User: The target is a DUF2789 domain-containing protein: MESPAHEMAQLFEQLGLPSDEASIVEFISTHGHLHTGLALSEAPFWTLSQAAFLREAIQADADWAEVVDRLNASLHAARDAGGDQA

The starting antibody Fv, numbered sequentially along each chain, is: VH: EVQLVQSGAEVKKPGASVKVSCKASGYTITDGSMHWVRQAPGQGLEWIGGIYFFLGKAKYRQKFQGRVTMTADTSTSTVYMELSSLRSEDTAVYYCARFFPGKVGDDDDDLPDVWGQGTLVTVSS VL: DVQVTQSPSSLSASVGDRVTITCRSSQSALDRYGYDSLSWYLHKPGKAPQLLIYEASNRASGVPDRFSGSGSGTDFTLTISSLQPEDFATYYCMQMYQGRATFGQGTKVEIK

Structure prediction before any mutation:
């Protein structure tokens, strides 16, 4: 309400990506196939600047780390859940 | 090419303040951090603090808390460190640095560890 | 604040010697992704510090393979397998933790 934690849209803005809800959903749908062993920052679809930010944000700030963890979980979970509702 | 260019040497009296600038070129500073490290004569390297651009704020070593302020002007890609209430033991070479963030991807280090040339600050009566 | 202690504080060695420097931290350097945020630097008077090793064991670009790093968590080692004339310098480990860097006190490697 006043000084909120970082939100997913703020993370996408910081990454330089479209940050509207539909764009975020599309990004996760497109890239949500990360293998369990692949760290988020090592994924091949990041630029070097994006990957470096993801590494520094986790180490520097708990609020950013929380949002980054949610993105990481979403990108891995789409792979785990993908065969579900068949 | 990434370069960090610092402002020139300063001579100050005890109790004064000093503000050192560090201008980045060949690199946009909106996505990372910038750190300040000093070395006093006969001493080792000492981290003073760092500004994290994505946080909009700085983190400082406890011993400098209350005496140091780090700011940035993203429109000019310049960061600043201001140290107040100077003492003779603050005489040192002050470096700005962009630390290597860690390996990203498999084979390219386009984000190198980069240090400014250093700024000598002398505090004497 | 994290405390980082190097050992020894100084040593004398000859060209060709194997040199080992240790770094111990009061706080584990392992991050949530399994990387150790521990680097090794070389520093000579009048020059900026030069990164040698990052993430405990990875050589930075252009660093000769006689330099190697090992260890994890709180205990780390820099090894110079065959000391060269240009290696006489002061060496520092640096840990990044919660956005704060801590340098060890340094190890001066001198010619015997």
């Amino acid at each position: 309400m006043e000084s909120p934690a970082h939100e997913m849209a703020q993370l996408f803005e910081q990454l330089g990506l479209p940050s509207d809800e539909a764009s975020i959903v599309e990004f996760i749908s497109t890239h949500g196939h990360l293998h369990t062993g692949l760290a988020l920052s090592e994924a091949p679809f990041w630029t070097l600047s994006q990957a470096a930010f993801l590494r520094e944000a986790i180490q520097a700030d708990a609020d950013w780390a929380e949002v980054v963890d949610r993105l990481n979980a979403s990108l891995h979970a789409a792979r785990d859940a993908g065969g579900d509702q068949a | 090419e990434v370069q960090l260019v610092q402002s020139g040497a300063e001579v100050k009296k005890p109790g004064a303040s000093v503000k050192v600038s560090c201008k980045a070129s060949g690199y946009t500073i909106t996505d990372g951090s910038m750190h300040w490290v000093r070395q006093a004569p006969g001493q080792g390297l000492e981290w003073i603090g760092g500004i994290y651009f994505f946080l909009g704020k700085a983190k400082y070593r406890q011993k400098f808390q209350g005496r140091v302020t780090m700011t940035a002007d993203t429109s000019t890609s310049t960061v600043y460190m201001e140290l107040s209430s100077l003492r003779s033991e603050d005489t040192a070479v002050y470096y700005c640095a962009r630390f290597f963030p860690g390996k990203v991807g498999d084979d390219d280090d386009d984000l190198p560890d980069v240090w400014g040339q250093g700024t000598l600050v002398t505090v004497s009566s | 604040d994290v405390q980082v202690t190097q050992s020894p504080s100084s040593l004398s060695a000859s060209v060709g010697d194997r040199v080992t420097i240790t770094c111990r931290s009061s706080q584990s350097a392992l991050d949530r992704y399994g990387y150790d945020s521990l680097s090794w630097y070389l520093h000579k008077p009048g020059k900026a510090p030069q990164l040698l090793i990052y993430e405990a064991s990875n050589r930075a670009s252009g660093v000769p393979d006689r330099f190697s790093g090992s260890g994890s968590g709180t205990d780390f080692t820099l090894t110079i397998s065959s000391l060269q004339p240009e290696d006489f310098a002061t060496y520092y480990c640096m840990q990044m933790y919660q956005g704060r860097a801590t340098f060890g006190q340094g190890t001066k490697v001198e010619i015997k």

Model: Every structure and every effect on binding discussed here is a computed prediction, not a measurement.

User: How does heavy-chain L55K with light-chain Y35L/E55A fare?

Model: It ranks lower than the starting design. The changes put a positive charge in CDR-H2, remove an aromatic ring from CDR-L1 and take an acid out of CDR-L2. Neither design has a reliable placement on the target, so contacts cannot explain the drop.

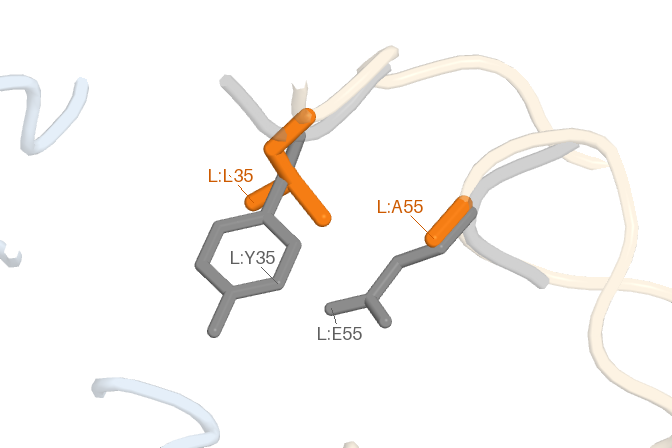
Light-chain Y35L/E55A, with the old binder laid onto the new pose, old side chains gray and new ones orange; target residues, blue in close-ups, are too distant to appear here. These views use one predicted model apiece and draw its polar contacts as dashes; only those that persist from model to model count as bonds in the text.

User: What about heavy-chain D31Y/L55Y/L111F?

Model: This variant also ranks below the start. Each heavy-chain CDR gains an aromatic ring, but the extra surface available for packing does not produce a well-defined complex.

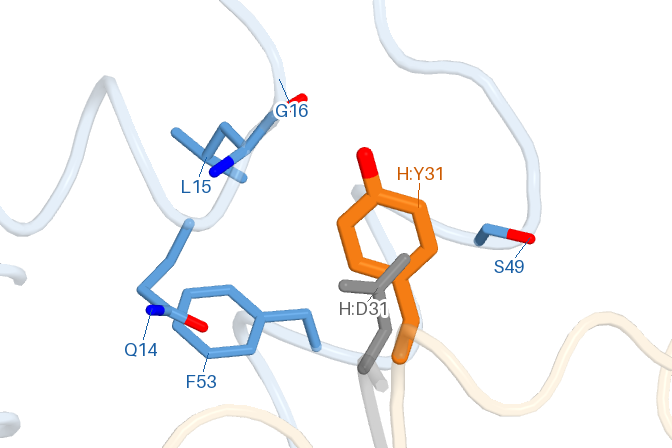
Heavy-chain D31Y with target Q14, L15, G16, S49 and F53.

User: And heavy-chain L55H alone?

Model: It ranks lower, so the starting design remains the current lead. A polar ring may suit this CDR-H2 position less well than leucine, though the docking is too uncertain to show why.

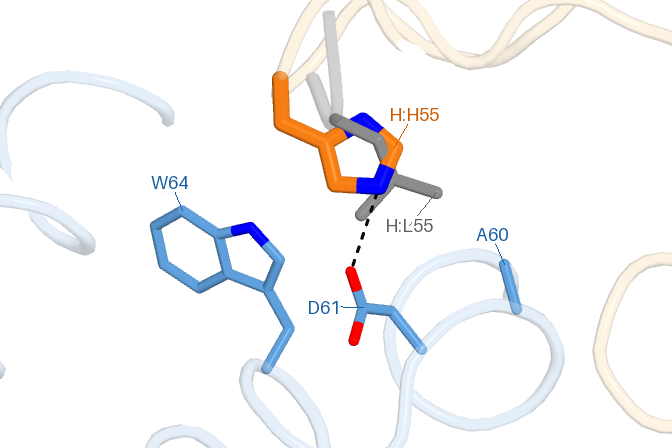
Heavy-chain L55H with target A60, D61 and W64.

User: What happens with heavy-chain D31T/Y52D/F54K?

Model: The ranking falls. CDR-H1 loses an acid, and two CDR-H2 aromatics become charged residues. Losing those rings could cost packing surface, but there is still no trustworthy pose to check that against.

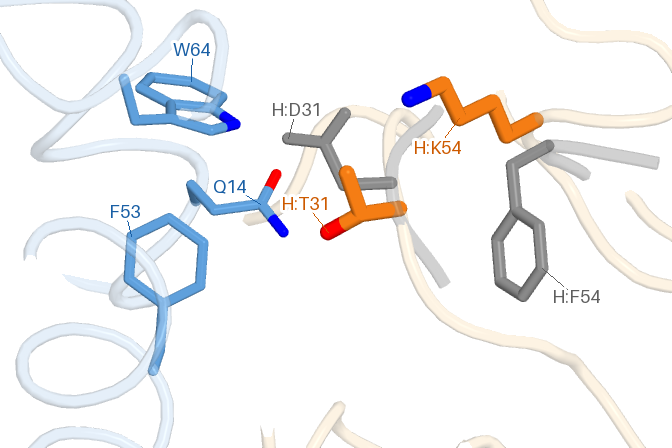
Heavy-chain D31T/F54K with target Q14, F53 and W64, the old binder laid onto the new pose.

User: How does light-chain S37T do?

Model: It ranks higher and becomes the current lead. The antibody now takes a defined position, with light-chain T37 in CDR-L1 resting against target Q59. Threonine keeps serine's hydroxyl and adds a methyl group, which plausibly improves the fit against this helical residue or steadies the loop.

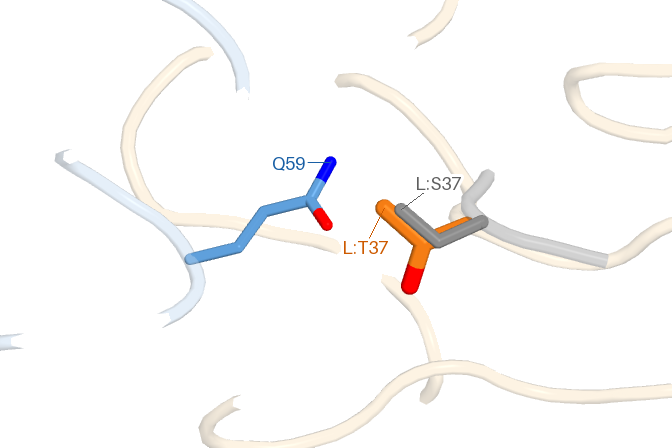
Light-chain S37T with target Q59.

User: On that background, what does heavy-chain G32L/D108W with light-chain Y33H do?

Model: This ranks higher again, and all three changes carry forward. In CDR-H1, heavy-chain G32 only grazes target E56, whereas leucine supplies a side chain that packs against target A52 and E56. Light-chain H33 does the same work as the tyrosine, lying against target I58 and hydrogen bonding to target D69. Heavy-chain position 108 makes no lasting contact as either residue.

Elsewhere, the heavy-chain S33 backbone gains a hydrogen bond to target E56, heavy-chain K103 meets target E42, and heavy-chain G105 bonds backbone to backbone with target S41. Heavy-chain F54 loses contact with target A60. Filling the space beside the glycine is an appealing explanation, but the variant does not separate the three changes.

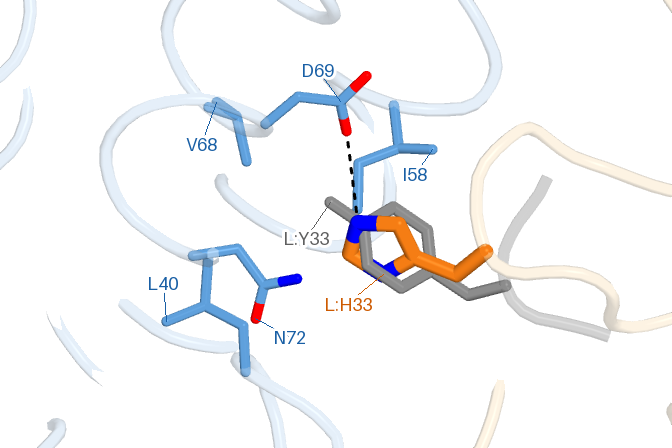
Light-chain Y33H with target L40, I58, V68, D69 and N72.

User: What about heavy-chain L55V?

Model: Valine ranks lower than the current lead. It keeps leucine's contact with target D61 and adds target W64, while light-chain H33 reaches target N72. These added contacts do not explain the decline.

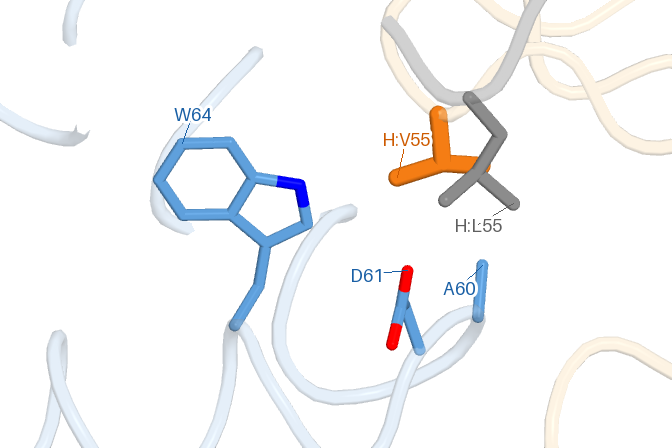
Heavy-chain L55V with target A60, D61 and W64.

User: And heavy-chain D31R/Y52R?

Model: That pair ranks far lower. In the current lead, heavy-chain D31 sits against target S49 and heavy-chain Y52 against target A60; with the arginines, the complex can no longer be placed reliably. Long, charged side chains may fit poorly against such small partners, though either change could be responsible.

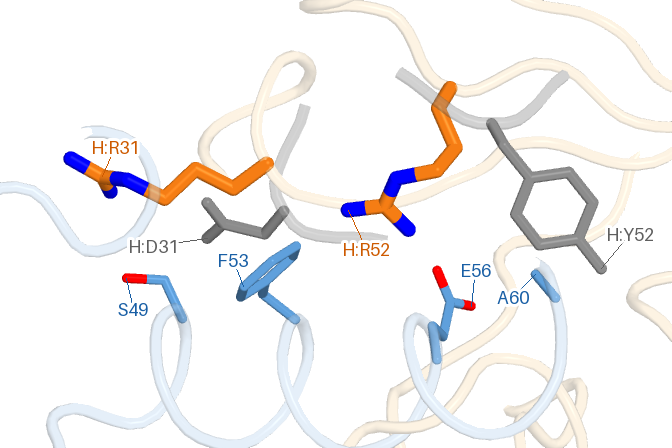
Heavy-chain D31R/Y52R laid onto the earlier design's pose, with target S49, F53, E56 and A60.

User: How does heavy-chain D110F with light-chain R32Y compare?

Model: It ranks lower. Heavy-chain D110 in CDR-H3 touches target L48, but phenylalanine finds no steady partner. Light-chain R32 packs against target I58 and A65 and forms a salt bridge with target D69. Tyrosine lies against target A65 and D69 without the charge pairing, and light-chain H33 loses its hydrogen bond to that same acid. Leaving target D69 without these polar partners may contribute, as may the CDR-H3 loss.

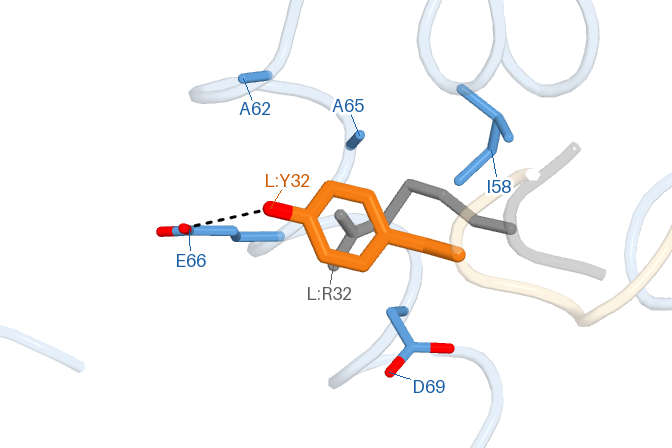
Light-chain R32Y with target I58, A62, A65, E66 and D69.

User: What does heavy-chain S33I do?

Model: The variant ranks far lower. Heavy-chain S33 hydrogen bonds to target E56 through both its backbone and its hydroxyl, and with isoleucine no dependable pose remains. Isoleucine has no hydroxyl to offer, and it probably crowds the target's carboxylate with a branched hydrocarbon.

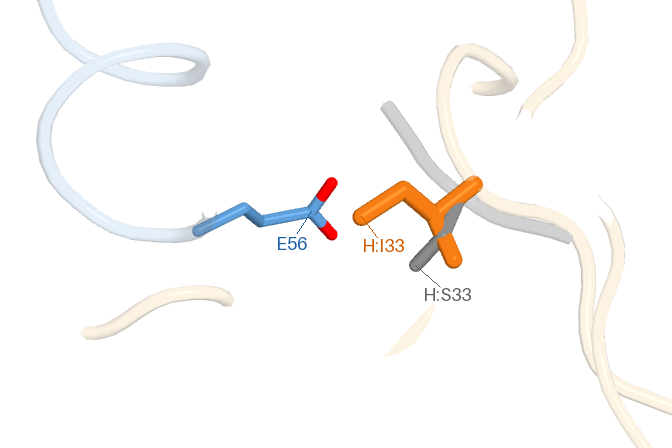
Heavy-chain S33I laid onto the earlier design's pose, with target E56.

User: What about heavy-chain L32R with light-chain R32N?

Model: It ranks about level, and the current lead stays. Heavy-chain R32 gives up target A52 but keeps packing against target E56 and adds a salt bridge to it. Light-chain N32 loses the packing against target I58 and A65, and only brushes target D69 where arginine forms a salt bridge. Light-chain H33 picks up target N72, while the bond from heavy-chain G105 to target S41 disappears. The salt bridge gained may offset the one lost.

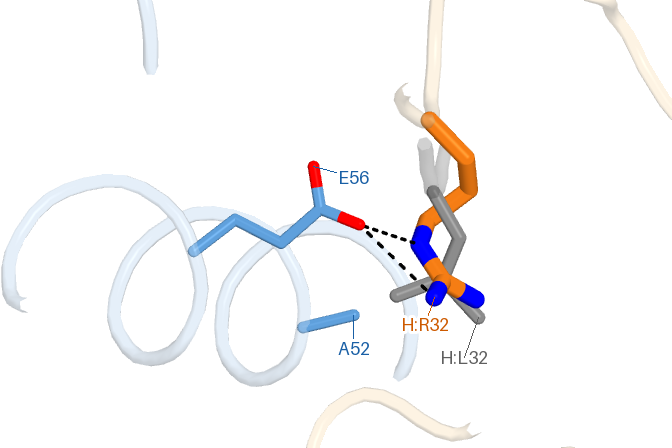
Heavy-chain L32R with target A52 and E56.

User: And heavy-chain L32D?

Model: Aspartate ranks far lower. Leucine's packing against target A52 and E56 gives way to an uncertain placement of the whole antibody. A likely reason is repulsion from target E56, which fits with arginine pairing with that glutamate from this same position.

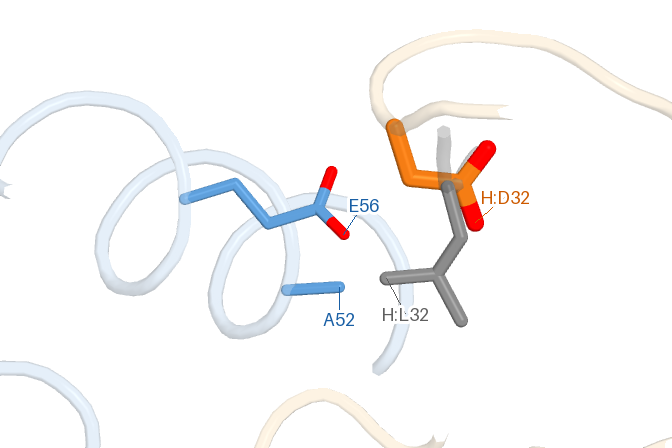
Heavy-chain L32D with target A52 and E56.

User: How does heavy-chain L55Y with light-chain H33L fare?

Model: It ranks below the current lead. Heavy-chain Y55 keeps the contact with target D61, adds packing against target A60 and hydrogen bonds to its backbone. Heavy-chain K59 also meets target A60, and the heavy-chain K103 backbone bonds to target R55. Light-chain L33 retains target I58 and adds target L40, but cannot make histidine's hydrogen bond to target D69. That loss could matter, although the other replacements of heavy-chain L55 rank lower too.

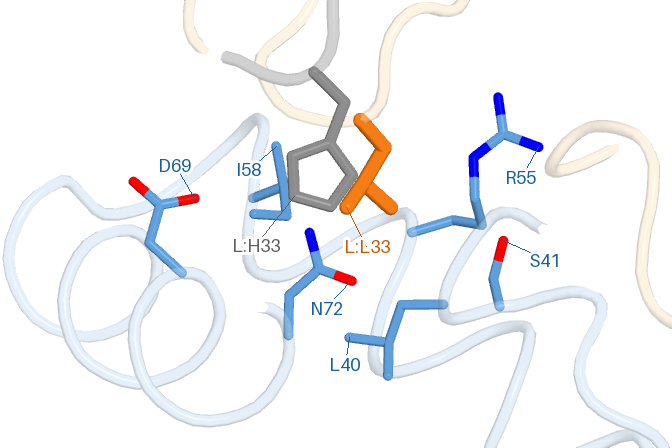
Light-chain H33L with target L40, S41, R55, I58, D69 and N72.

User: What comes of heavy-chain Y52F with light-chain T37L?

Model: The ranking is essentially unchanged, and neither change is kept. Heavy-chain F52 rests against target A60 as tyrosine does, suggesting that the hydroxyl is dispensable. Light-chain L37 likewise preserves the contact with target Q59, so nonpolar packing may be enough there.

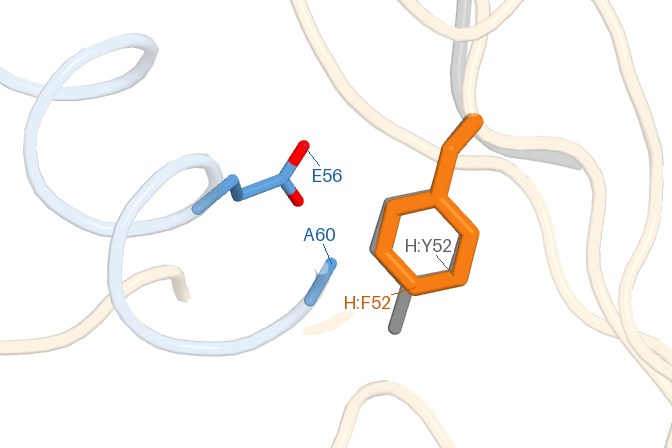
Heavy-chain Y52F with target E56 and A60.

User: What about heavy-chain D31L/L32F?

Model: This variant ranks far lower. Where heavy-chain D31 packs against target S49, leucine only skims target Q14, S49, F53 and E56. Heavy-chain F32 keeps target A52 and trades target E56 for S49. Heavy-chain F54 regains target A60, and the heavy-chain K103 backbone bonds to target R55. A poorly buried leucine in place of an acid could be costly, but the two changes are not tested apart.

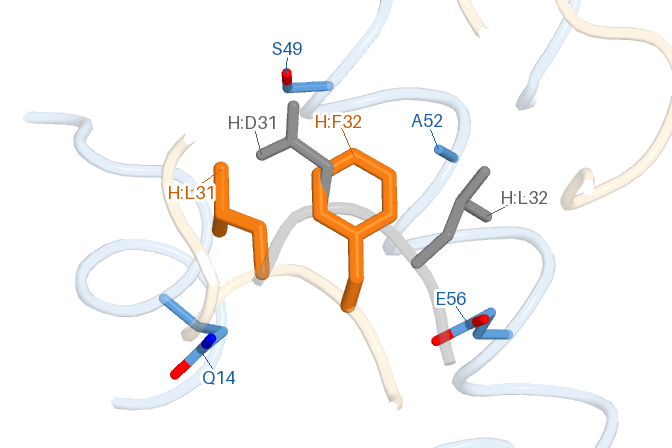
Heavy-chain D31L/L32F with target Q14, S49, A52 and E56.

User: And heavy-chain L32Y with light-chain Q98E?

Model: It ranks higher, and both changes enter the current lead. Heavy-chain Y32 lies against target S49 and A52, where leucine contacts target A52 and E56. Small residues a helical turn apart plausibly offer a good surface for a ring. Phenylalanine makes the same contacts in the previous variant, which casts suspicion on heavy-chain D31L there. In CDR-L3, light-chain position 98 only brushes target Q59 and A60 before and after, but its new charge may still contribute.

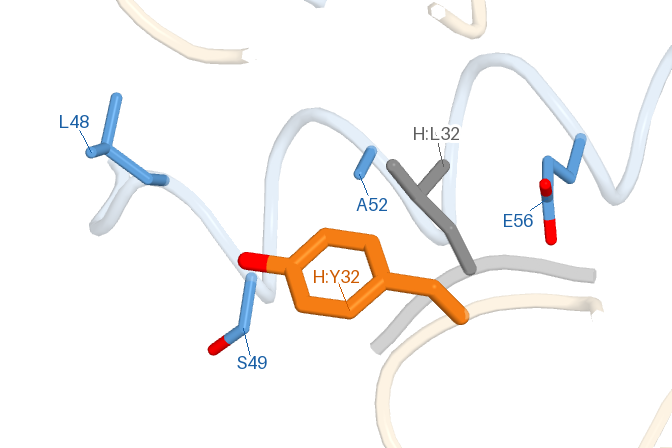
Heavy-chain L32Y with target L48, S49, A52 and E56.

User: How does heavy-chain Y52W do?

Model: Tryptophan ranks far lower. It keeps the contact with target A60 and adds both packing and a hydrogen bond to target E56. Heavy-chain D31 also gains a hydrogen bond to target S49, heavy-chain L55 reaches target W64, and heavy-chain K57 forms a salt bridge with target D61. However, heavy-chain Y32 loses target S49, and heavy-chain F54 loses target Q14 and A57. The larger ring seems to displace neighboring aromatic packing that matters more than the new bonds.

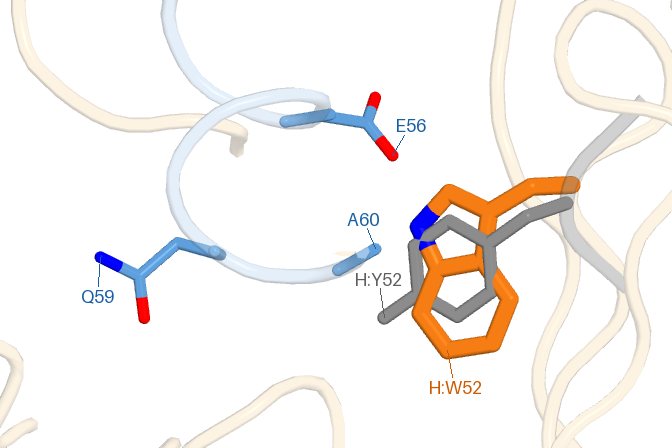
Heavy-chain Y52W with target E56, Q59 and A60.

User: Which design is best overall?

Model: The best carries heavy-chain G32Y/D108W and light-chain Y33H/S37T/Q98E relative to the start. It ranks far higher than the starting design, and its interface is predicted with moderate confidence.

Its sequence is: VH: EVQLVQSGAEVKKPGASVKVSCKASGYTITDYSMHWVRQAPGQGLEWIGGIYFFLGKAKYRQKFQGRVTMTADTSTSTVYMELSSLRSEDTAVYYCARFFPGKVGDDWDDLPDVWGQGTLVTVSS VL: DVQVTQSPSSLSASVGDRVTITCRSSQSALDRHGYDTLSWYLHKPGKAPQLLIYEASNRASGVPDRFSGSGSGTDFTLTISSLQPEDFATYYCMQMYEGRATFGQGTKVEIK

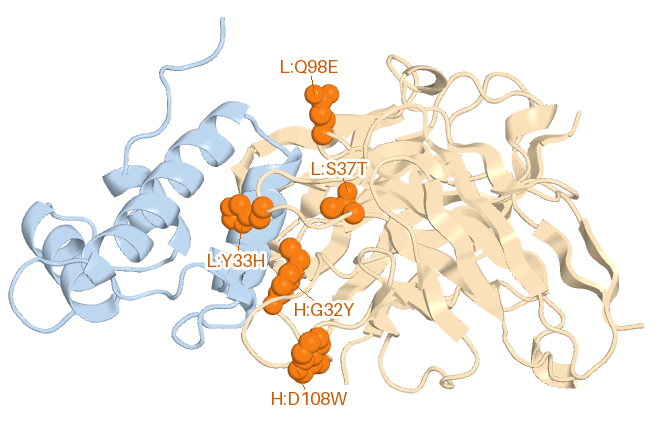
The whole final complex, with the target pale blue, the binder pale orange and side chains that differ from the start as orange spheres.

User: What does this target want from a binder?

Model: The predictions favor packing along the target's helical stretch from L48 to A60, with polar partners for its charged residues. On the heavy chain, that means a small hydrogen bond donor, S33, at target E56, and a substantial side chain such as Y32 over target S49 and A52. Heavy-chain position 52 suits tyrosine or phenylalanine against target A60, heavy-chain F54 covers target Q14, F53, E56, A57 and W64, and heavy-chain position 55 does best as leucine beside target D61. Heavy-chain P101, V104 and D110 meet target A52, A51 and L48, respectively.

On the light chain, the favored design sets the acids D31 and E55 against target R55, a positive R32 against target D69, H33 against target L40 and I58, and a hydrogen-bonding Y35 at target E42. Light-chain M96 and the G99 backbone hold target Q59, and light-chain position 37 appears to prefer threonine or leucine to serine.

The predictions disfavor an acid at heavy-chain position 32, isoleucine in place of heavy-chain S33 and tryptophan at heavy-chain position 52. Replacing heavy-chain D31 also looks risky, although it is never changed alone. Preserving the existing packing and polar pairs generally ranks higher than adding contacts at their expense.